Biochemist: The target is a bacterial thioesterase domain-containing protein: MSSIWFKEYNLDELNVIFAKNMTGFLGIKATELTENSITATMPVNEKTKQPFGLLHGGASAVLAESVGSIASNMVVNDEKYMGVGLEINANHIRSATDKEVTAICSPLHIGATTHVWDIRINNHRGQLLCISRLTVAIVPKR

The starting antibody Fv, numbered sequentially along each chain, is: VH: QVQLQQSGPELVRPGASVKMSCKASGYDLTSRYVHWVKQRPGQALEWIGMIFPRRGSLTLNQKFRGKATLNVDKSSNTAYMQLSSLTSEDSAVYYCARTKNSNFYWGQGTTLTVSS VL: DIQMTQSPASLSASVGETVTITCRASENLYDLLTWYQQKQGKSPQLLVYNAKKLAEGVPSRFSGSGSGTQFSLKINSLQPEDFGGYFCQHKLFSFATFGGGTKLEVK

Structure prediction before any mutation:
């Protein structure tokens, strides 16, 4: 029942963040925000495909890292702290060729100096494409 | 039904402090952000700040730092705002508000009159 | 930081007329702009959110438009209950900014 988020974030405001920079370029959008998770989609198109027409494994890693990193910065007081990616791993189980993929980011550990996120990416049929873990270091801002 | 009930009108002297309340019903106040807004007669609304006690989140408009103090009491499901060192410029209606999808849903307001 | 200029500050109109109120921002708000109605002596009531979406229970004669730095609230075929105050608001997480308000009066 308790929110893990430091501020009152909502989906429309979160998508202002996603609309900028790399996530905006790749068409990544948040579609659901709960008290402890973020769901985002990424299209499977010319910007996210590898040369043989499959979703690029690196694009899946970008999706996972982006959602998890944003999640960490939403958990902390972002006036005083920031989340910095420390390690990401990704296991690619299935490919995708069209439509979009959906990432669900949930916490495994929220500590004072370290967050660990579970990111699962499914195709449009709900089949698991990628499972990722992201470790984020929490450091003071200057 | 979700409601915010604010404390009644206050008449205070310059230099004093006042504490006004905003009682929530229909939800747990500590799980939601509470905003406070000032409106002097015939003037625009002015955001004072917000509080989310479960996470220790507190943000004040710089103009109100040192003037307003925000707190929440979980046991009574009530938000409080204290205004200190009152002057005639503090005479206004003060609203508390909760948010849903970034939109404000307002209490009925508390009128503060600072009179010498 | 964000400056919001609402115009006109006051407006006189007759029942049945159509009026438009504008809100200009000093920076890109995307669609994060909200319109409220405030009757004299009352707390504000939500009209339009995300620039264009009508709040529940708001009559279809109200409409919002715009994005970025320029936004409008339009009221078609004014009714007697539509006279009162109107203001725009922007909020992104921590800080809310309000327009100066428009007083809509019966001519």
């Amino acid at each position: 029942m308790s929110s893990i988020w430091f501020k009152e974030y909502n989906l429309d405001e979160l998508n202002v963040i996603f609309a900028k920079n790399m996530t905006g370029f790749l068409g990544i959008k948040a579609t659901e925000l709960t008290e402890n998770s973020i769901t985002a989609t990424m299209p499977v198109n010319e910007k996210t495909k590898q040369p043989f027409g499959l979703l690029h494994g690196g694009a899946s890693a970008v999706l996972a890292e982006s959602v998890g990193s944003i999640a960490s910065n939403m958990v902390v007081n972002d006036e005083k702290y920031m989340g910095v990616g420390l390690e990401i791993n990704a296991n690619h189980i299935r490919s995708a060729t069209d439509k979009e993929v959906t990432a669900i980011c949930s916490p495994l550990h929220i500590g004072a100096t370290t967050h660990v996120w579970d990111i699962r990416i499914n195709n449009h049929r709900g089949q698991l494409l990628c499972i990722s873990r992201l470790t984020v270091a929490i450091v003071p801002k200057r | 039904q979700v409601q915010l009930q604010q404390s009644g009108p206050e008449l205070v002297r310059p230099g004093a402090s006042v504490k006004m309340s905003c009682k929530a019903s229909g939800y747990d106040l500590t799980s939601r952000y509470v905003h406070w807004v000032k409106q002097r007669p015939g003037q625009a609304l002015e955001w004072i700040g917000m509080i989310f006690p479960r996470r220790g989140s507190l943000t004040l408009n710089q103009k109100f730092r040192g003037k307003a103090t925000l707190n929440v009491d979980k046991s009574s499901n009530t938000a409080y705002m204290q205004l200190s060192s009152l002057t005639s410029e503090d005479s206004a209606v003060y609203y508390c508000a909760r948010t849903k999808n970034s939109n404000f849903y307002w209490g009925q307001g508390t009128t503060l009159t600072v009179s010498s | 930081d964000i400056q919001m200029t609402q115009s006109p500050a006051s407006l006189s109109a007759s029942v049945g007329e159509t009026v438009t109120i504008t809100c200009r921002a000093s920076e890109n708000l995307y669609d994060l702009l909200t319109w409220y109605q405030q009757k004299q002596g009352k707390s504000p009531q939500l009209l339009v959110y995300n620039a264009k979406k009508l709040a529940e229970g708001v009559p279809s004669r109200f409409s919002g438009s715009g994005s970025g730095t320029q936004f409008s609230l339009k009221i078609n075929s004014l009714q007697p209950e539509d006279f009162g105050g109107y203001f725009c608001q922007h909020k992104l997480f921590s800080f809310a900014t309000f327009g100066g308000g428009t007083k809509l009066e019966v001519k």

Structural biologist: All structures and binding effects here are computed, and none has been checked by experiment.

Biochemist: What comes of the first step, light-chain Leu32Ile with Phe93Leu?

Structural biologist: Predicted affinity falls sharply, so the starting design remains the running best. Light-chain Leu32, in CDR-L1, rests against Asp12, Glu13 and Val16 on a target helix. Light-chain Phe93, in CDR-L3, meets target Tyr9, Glu13 and Ile17, and its backbone hydrogen-bonds to Glu13. Both replacements stay hydrophobic, yet the variant has no reliable pose. Shape may matter, though either mutation could be responsible.

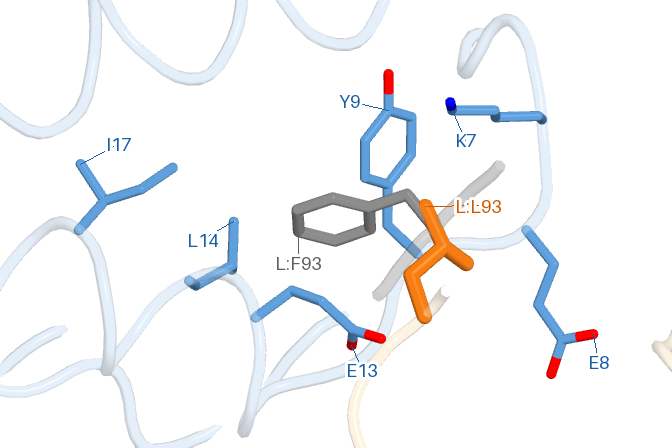
Light-chain Phe93Leu is shown near target Tyr9, Glu13 and Ile17, with the old side chain gray, the new one orange and target residues blue. Each close-up shows one of several predicted models, with close polar atoms joined by dashes; the discussion ignores those that don't recur across predictions.

Biochemist: What about heavy-chain Ser102Tyr with light-chain Phe93Asp?

Structural biologist: That pair scores far below the running best and cannot be placed with confidence. Heavy-chain Ser102, in CDR-H3, hydrogen-bonds to target Asn10 and Glu13, where tyrosine may be too bulky. The aspartate would replace an aromatic ring with a negative charge near target Glu13. Both are plausible costs, and this step doesn't separate them.

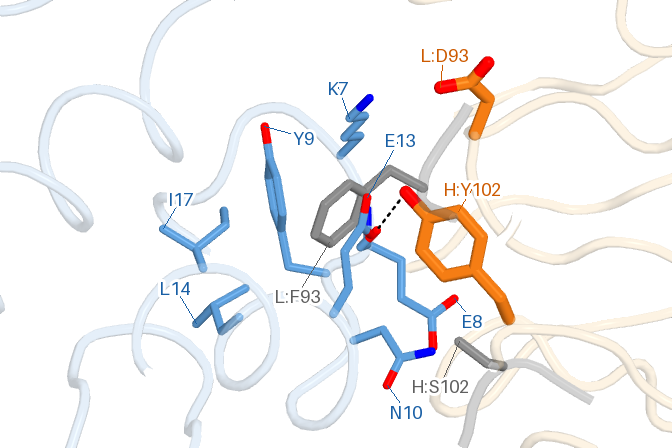
Light-chain Phe93Asp and heavy-chain Ser102Tyr appear with target Tyr9, Asn10, Glu13 and Ile17.

Biochemist: How do heavy-chain Ser31Lys and Phe52Tyr fare together?

Structural biologist: Predicted affinity rises, and both enter the running best. In CDR-H2, Phe52 only grazes target Ser3, Trp5 and Phe6, whereas tyrosine settles against Phe6 and Lys7. Heavy-chain position 31, in CDR-H1, makes no lasting contact with either side chain. Closer packing may outweigh a hydrogen bond lost between heavy-chain Tyr33 and the target Lys7 backbone, but neither mutation can take sole credit.

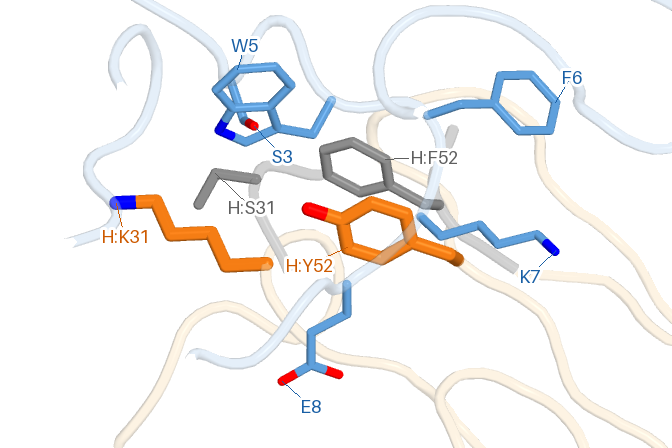
Heavy-chain Phe52Tyr and Ser31Lys are drawn with target Ser3, Trp5, Phe6 and Lys7.

Biochemist: And light-chain Tyr30Arg?

Structural biologist: Predicted affinity is about level, so the tyrosine stays. From CDR-L1, it lies against target Val16, Ala19 and Lys20, while arginine covers Asn15, Val16 and Ala19. Gains elsewhere, including a salt bridge from light-chain Glu27 to target Lys20, may offset losses such as the packing of heavy-chain Tyr52 against target Phe6.

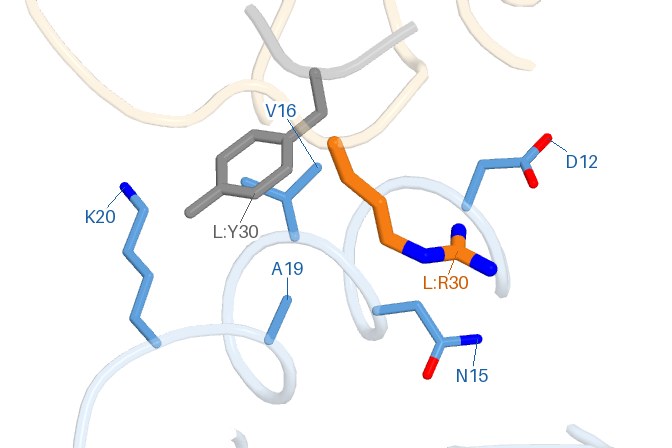
Light-chain Tyr30Arg is shown beside target Asn15, Val16, Ala19 and Lys20.

Biochemist: What does heavy-chain Tyr52Val do?

Structural biologist: It is predicted to weaken binding and is dropped. Valine hardly reaches target Phe6 and Lys7, and the salt bridge between heavy-chain Arg32 and target Glu8 disappears. A short, branched side chain probably cannot span the gap that the ring fills against this loop.

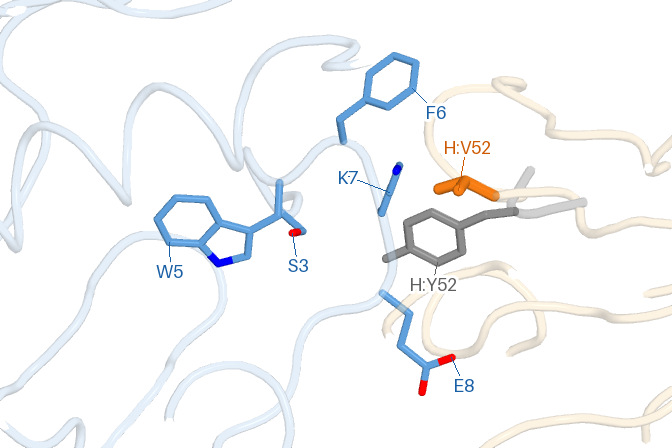
Heavy-chain Tyr52Val appears alongside target Phe6, Lys7 and Glu8.

Biochemist: How about heavy-chain Arg55Phe with light-chain Phe93Tyr?

Structural biologist: The variant is predicted to bind far more weakly than the running best, with no dependable pose. Heavy-chain Arg55, in CDR-H2, hydrogen-bonds to the target backbone at Ile4, Trp5 and Val75 and leans on Trp5 and Phe6. A phenylalanine side chain cannot donate those bonds, while the light-chain tyrosine adds a hydroxyl that may not fit. Either or both could explain the result.

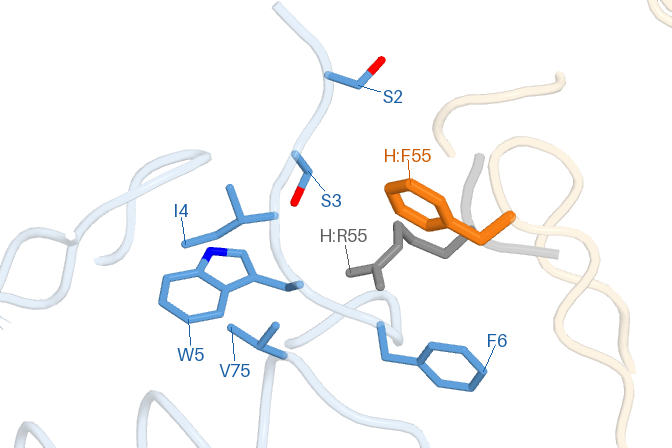
Heavy-chain Arg55Phe is overlaid on the earlier pose, near target Ile4, Trp5, Phe6 and Val75.

Biochemist: What happens with light-chain Leu92Lys?

Structural biologist: Predicted affinity falls, so leucine stays. This CDR-L3 leucine sits against target Glu13, and lysine, despite its complementary charge, makes only glancing contact. The pose shifts: heavy-chain Tyr33 trades its hydrogen bond to the target Glu8 backbone for ones at Trp5 and Lys7, and heavy-chain Arg32 loses its salt bridge. A nearby opposite charge doesn't guarantee an ion pair.

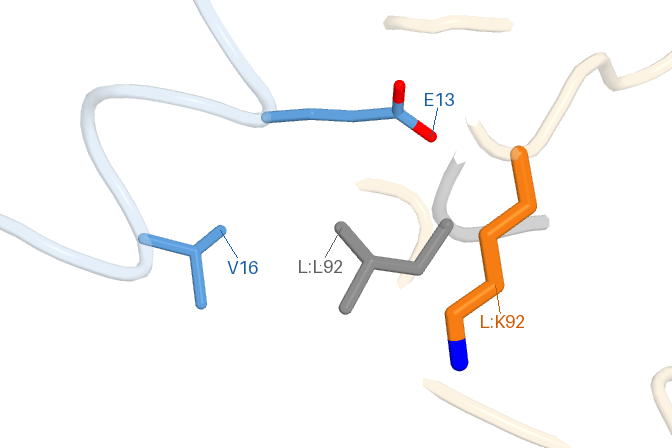
Light-chain Leu92Lys is drawn with target Glu13 and Val16.

Biochemist: And heavy-chain Thr99Ser?

Structural biologist: It scores about even with the running best and isn't carried forward. Either side chain hydrogen-bonds from CDR-H3 to target Glu8, suggesting that the hydroxyl matters more than threonine's methyl. Heavy-chain Tyr52 loses its packing against target Phe6 at no evident cost.

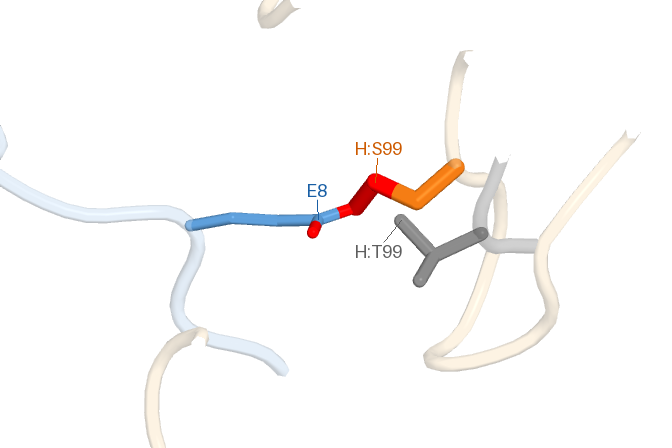
Heavy-chain Thr99Ser is shown next to target Glu8.

Biochemist: Where does light-chain Leu92Arg land?

Structural biologist: It scores below the running best and is set aside. Like lysine, arginine scarcely meets target Glu13, and the antibody moves. Heavy-chain Arg32 switches its salt bridge from target Glu8 to Glu35, and heavy-chain Tyr33 lets go of the Glu8 backbone. Together, the two substitutions suggest that leucine's compact nonpolar contact helps hold the orientation.

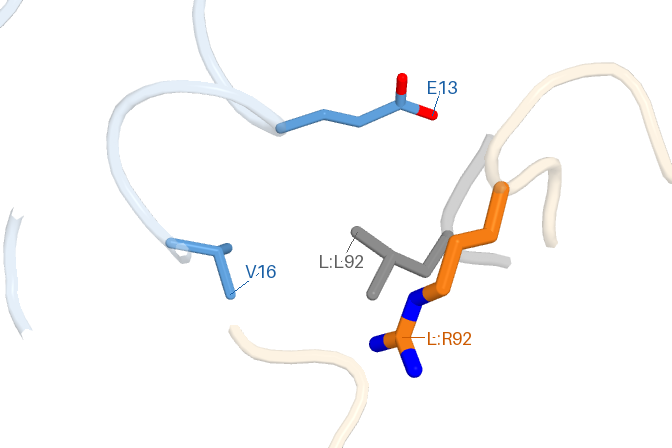
Light-chain Leu92Arg appears beside target Glu13 and Val16.

Biochemist: What is the effect of light-chain Phe93Thr?

Structural biologist: It is predicted to diminish binding greatly, so phenylalanine stays. No trustworthy pose emerges, and here the position changes alone. Small, polar threonine presumably cannot replace the ring's broad contact with target Tyr9, Glu13 and Ile17. That sensitivity could also account for the earlier pairs involving this position, without clearing their partner mutations.

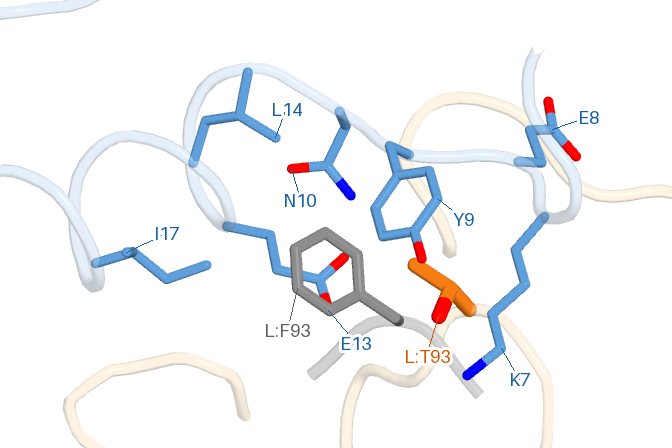
Light-chain Phe93Thr is shown among target Tyr9, Glu13 and Ile17.

Biochemist: How does heavy-chain Arg55Ala compare?

Structural biologist: It is predicted to bind more weakly, and arginine is retained. Alanine still touches target Phe6 but gives up the Trp5 packing and the hydrogen bonds to the target backbone. Arginine's long reach and guanidinium donors seem well suited to the carbonyls of this loop.

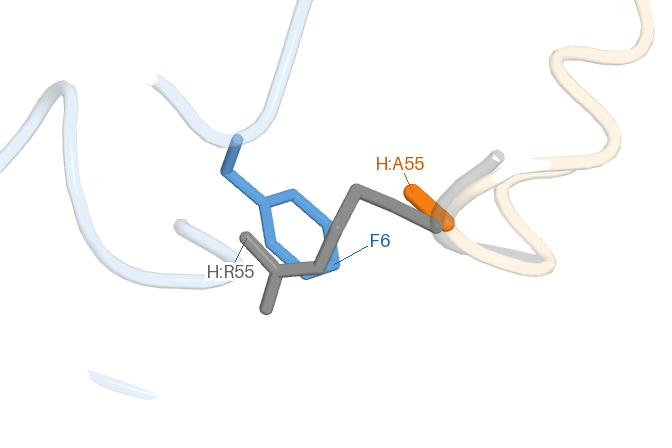
Heavy-chain Arg55Ala is drawn by target Phe6, with the old binder overlaid on the new pose.

Biochemist: What about heavy-chain Ser57Trp?

Structural biologist: Predicted binding is essentially unchanged, and the running best stands. The CDR-H2 serine contacts target Phe6, and tryptophan extends that to Lys7 and Glu79. However, heavy-chain Tyr33, Tyr52 and Arg54 lose packing against target Lys7, Phe6 and Ser2, respectively. The large ring may simply gain contact at its neighbors' expense.

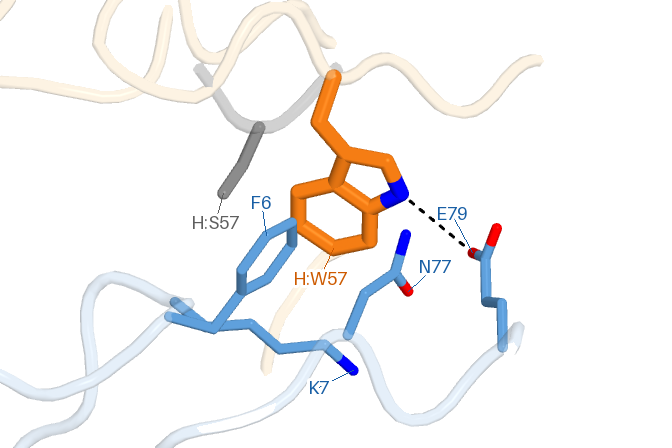
Heavy-chain Ser57Trp appears with target Phe6, Lys7 and Glu79.

Biochemist: And heavy-chain Ser57Asp with light-chain Phe93Tyr?

Structural biologist: Predicted affinity falls steeply, and neither is kept. The pose is too uncertain to assign new contacts. Aspartate beside target Phe6 might be repelled by Glu79, but light-chain Phe93Tyr also belongs to an earlier pair that fares badly, so disturbed packing at target Tyr9, Glu13 and Ile17 could be enough.

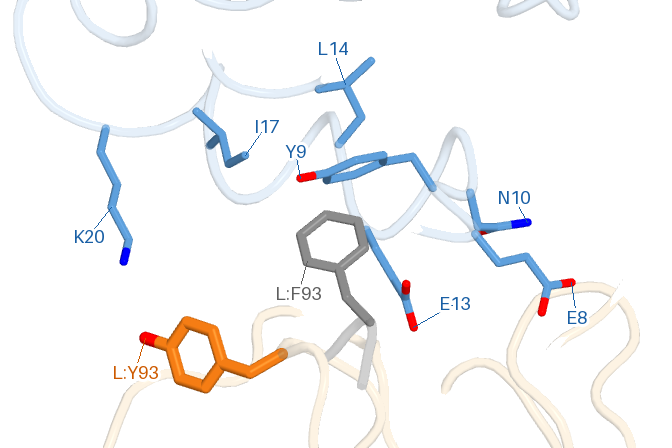
Light-chain Phe93Tyr is superimposed on the earlier pose, near target Tyr9, Glu13 and Ile17.

Biochemist: What does heavy-chain Ser57His do?

Structural biologist: It is predicted to boost binding greatly and joins the running best. Histidine keeps the contact with target Phe6 and adds a hydrogen bond to Glu79, although heavy-chain Arg54 loses its packing against target Ser2. Imidazole seems to offer both a packing surface and a well-placed donor without tryptophan's bulk.

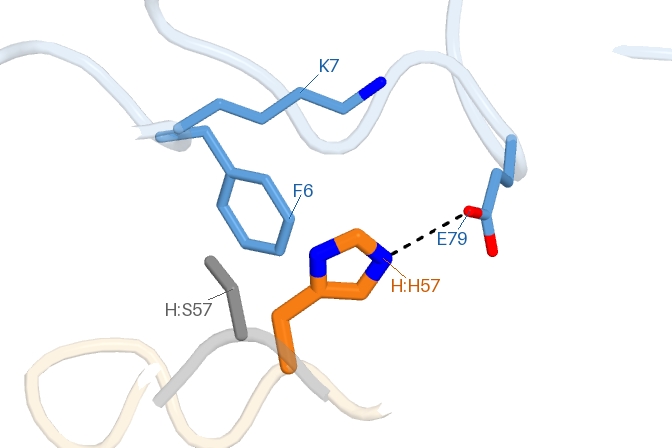
Heavy-chain Ser57His is shown with target Phe6, Lys7 and Glu79.

Biochemist: Which design is best overall?

Structural biologist: The one carrying heavy-chain Ser31Lys, Phe52Tyr and Ser57His, with the light chain unchanged. It is predicted to bind far more tightly than the start, with a confidently modeled interface. Its sequence is: VH: QVQLQQSGPELVRPGASVKMSCKASGYDLTKRYVHWVKQRPGQALEWIGMIYPRRGHLTLNQKFRGKATLNVDKSSNTAYMQLSSLTSEDSAVYYCARTKNSNFYWGQGTTLTVSS VL: DIQMTQSPASLSASVGETVTITCRASENLYDLLTWYQQKQGKSPQLLVYNAKKLAEGVPSRFSGSGSGTQFSLKINSLQPEDFGGYFCQHKLFSFATFGGGTKLEVK

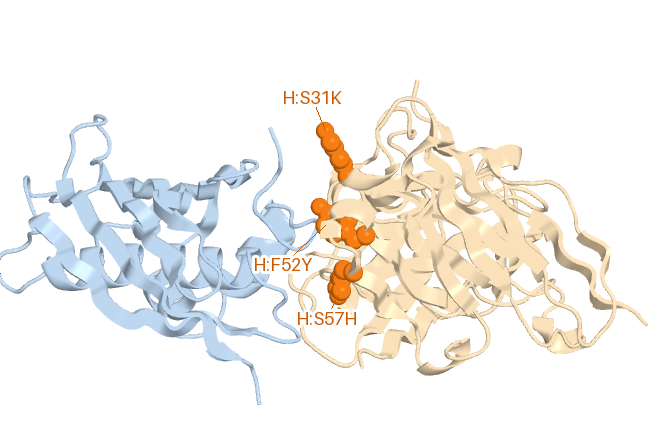
The whole final complex shows the target in pale blue, the binder in pale orange and the side chains that differ from the start as orange spheres.

Biochemist: So what does this target want from a binder?

Structural biologist: Along the target helix, the predictions favor nonpolar packing, above all from light-chain Phe93, supported by Leu92. Light-chain Leu32 also packs there, while light-chain Lys91 pairs with target Glu13 and light-chain Asn50 hydrogen-bonds to target Asp12, though no step isolates these three.

At the target loops, they favor an aromatic ring at heavy-chain 52 against Phe6 and Lys7, arginine at heavy-chain 55 to bond with the backbone, and histidine at heavy-chain 57 to reach Glu79. Target Glu8 is held by heavy-chain Arg32, Tyr33 and a hydroxyl at position 99, from threonine or serine.

The predictions argue against replacing light-chain Phe93, putting a positive charge at light-chain 92, or shrinking heavy-chain 52 or 55. Extra bulk that costs neighboring contacts brings no expected gain.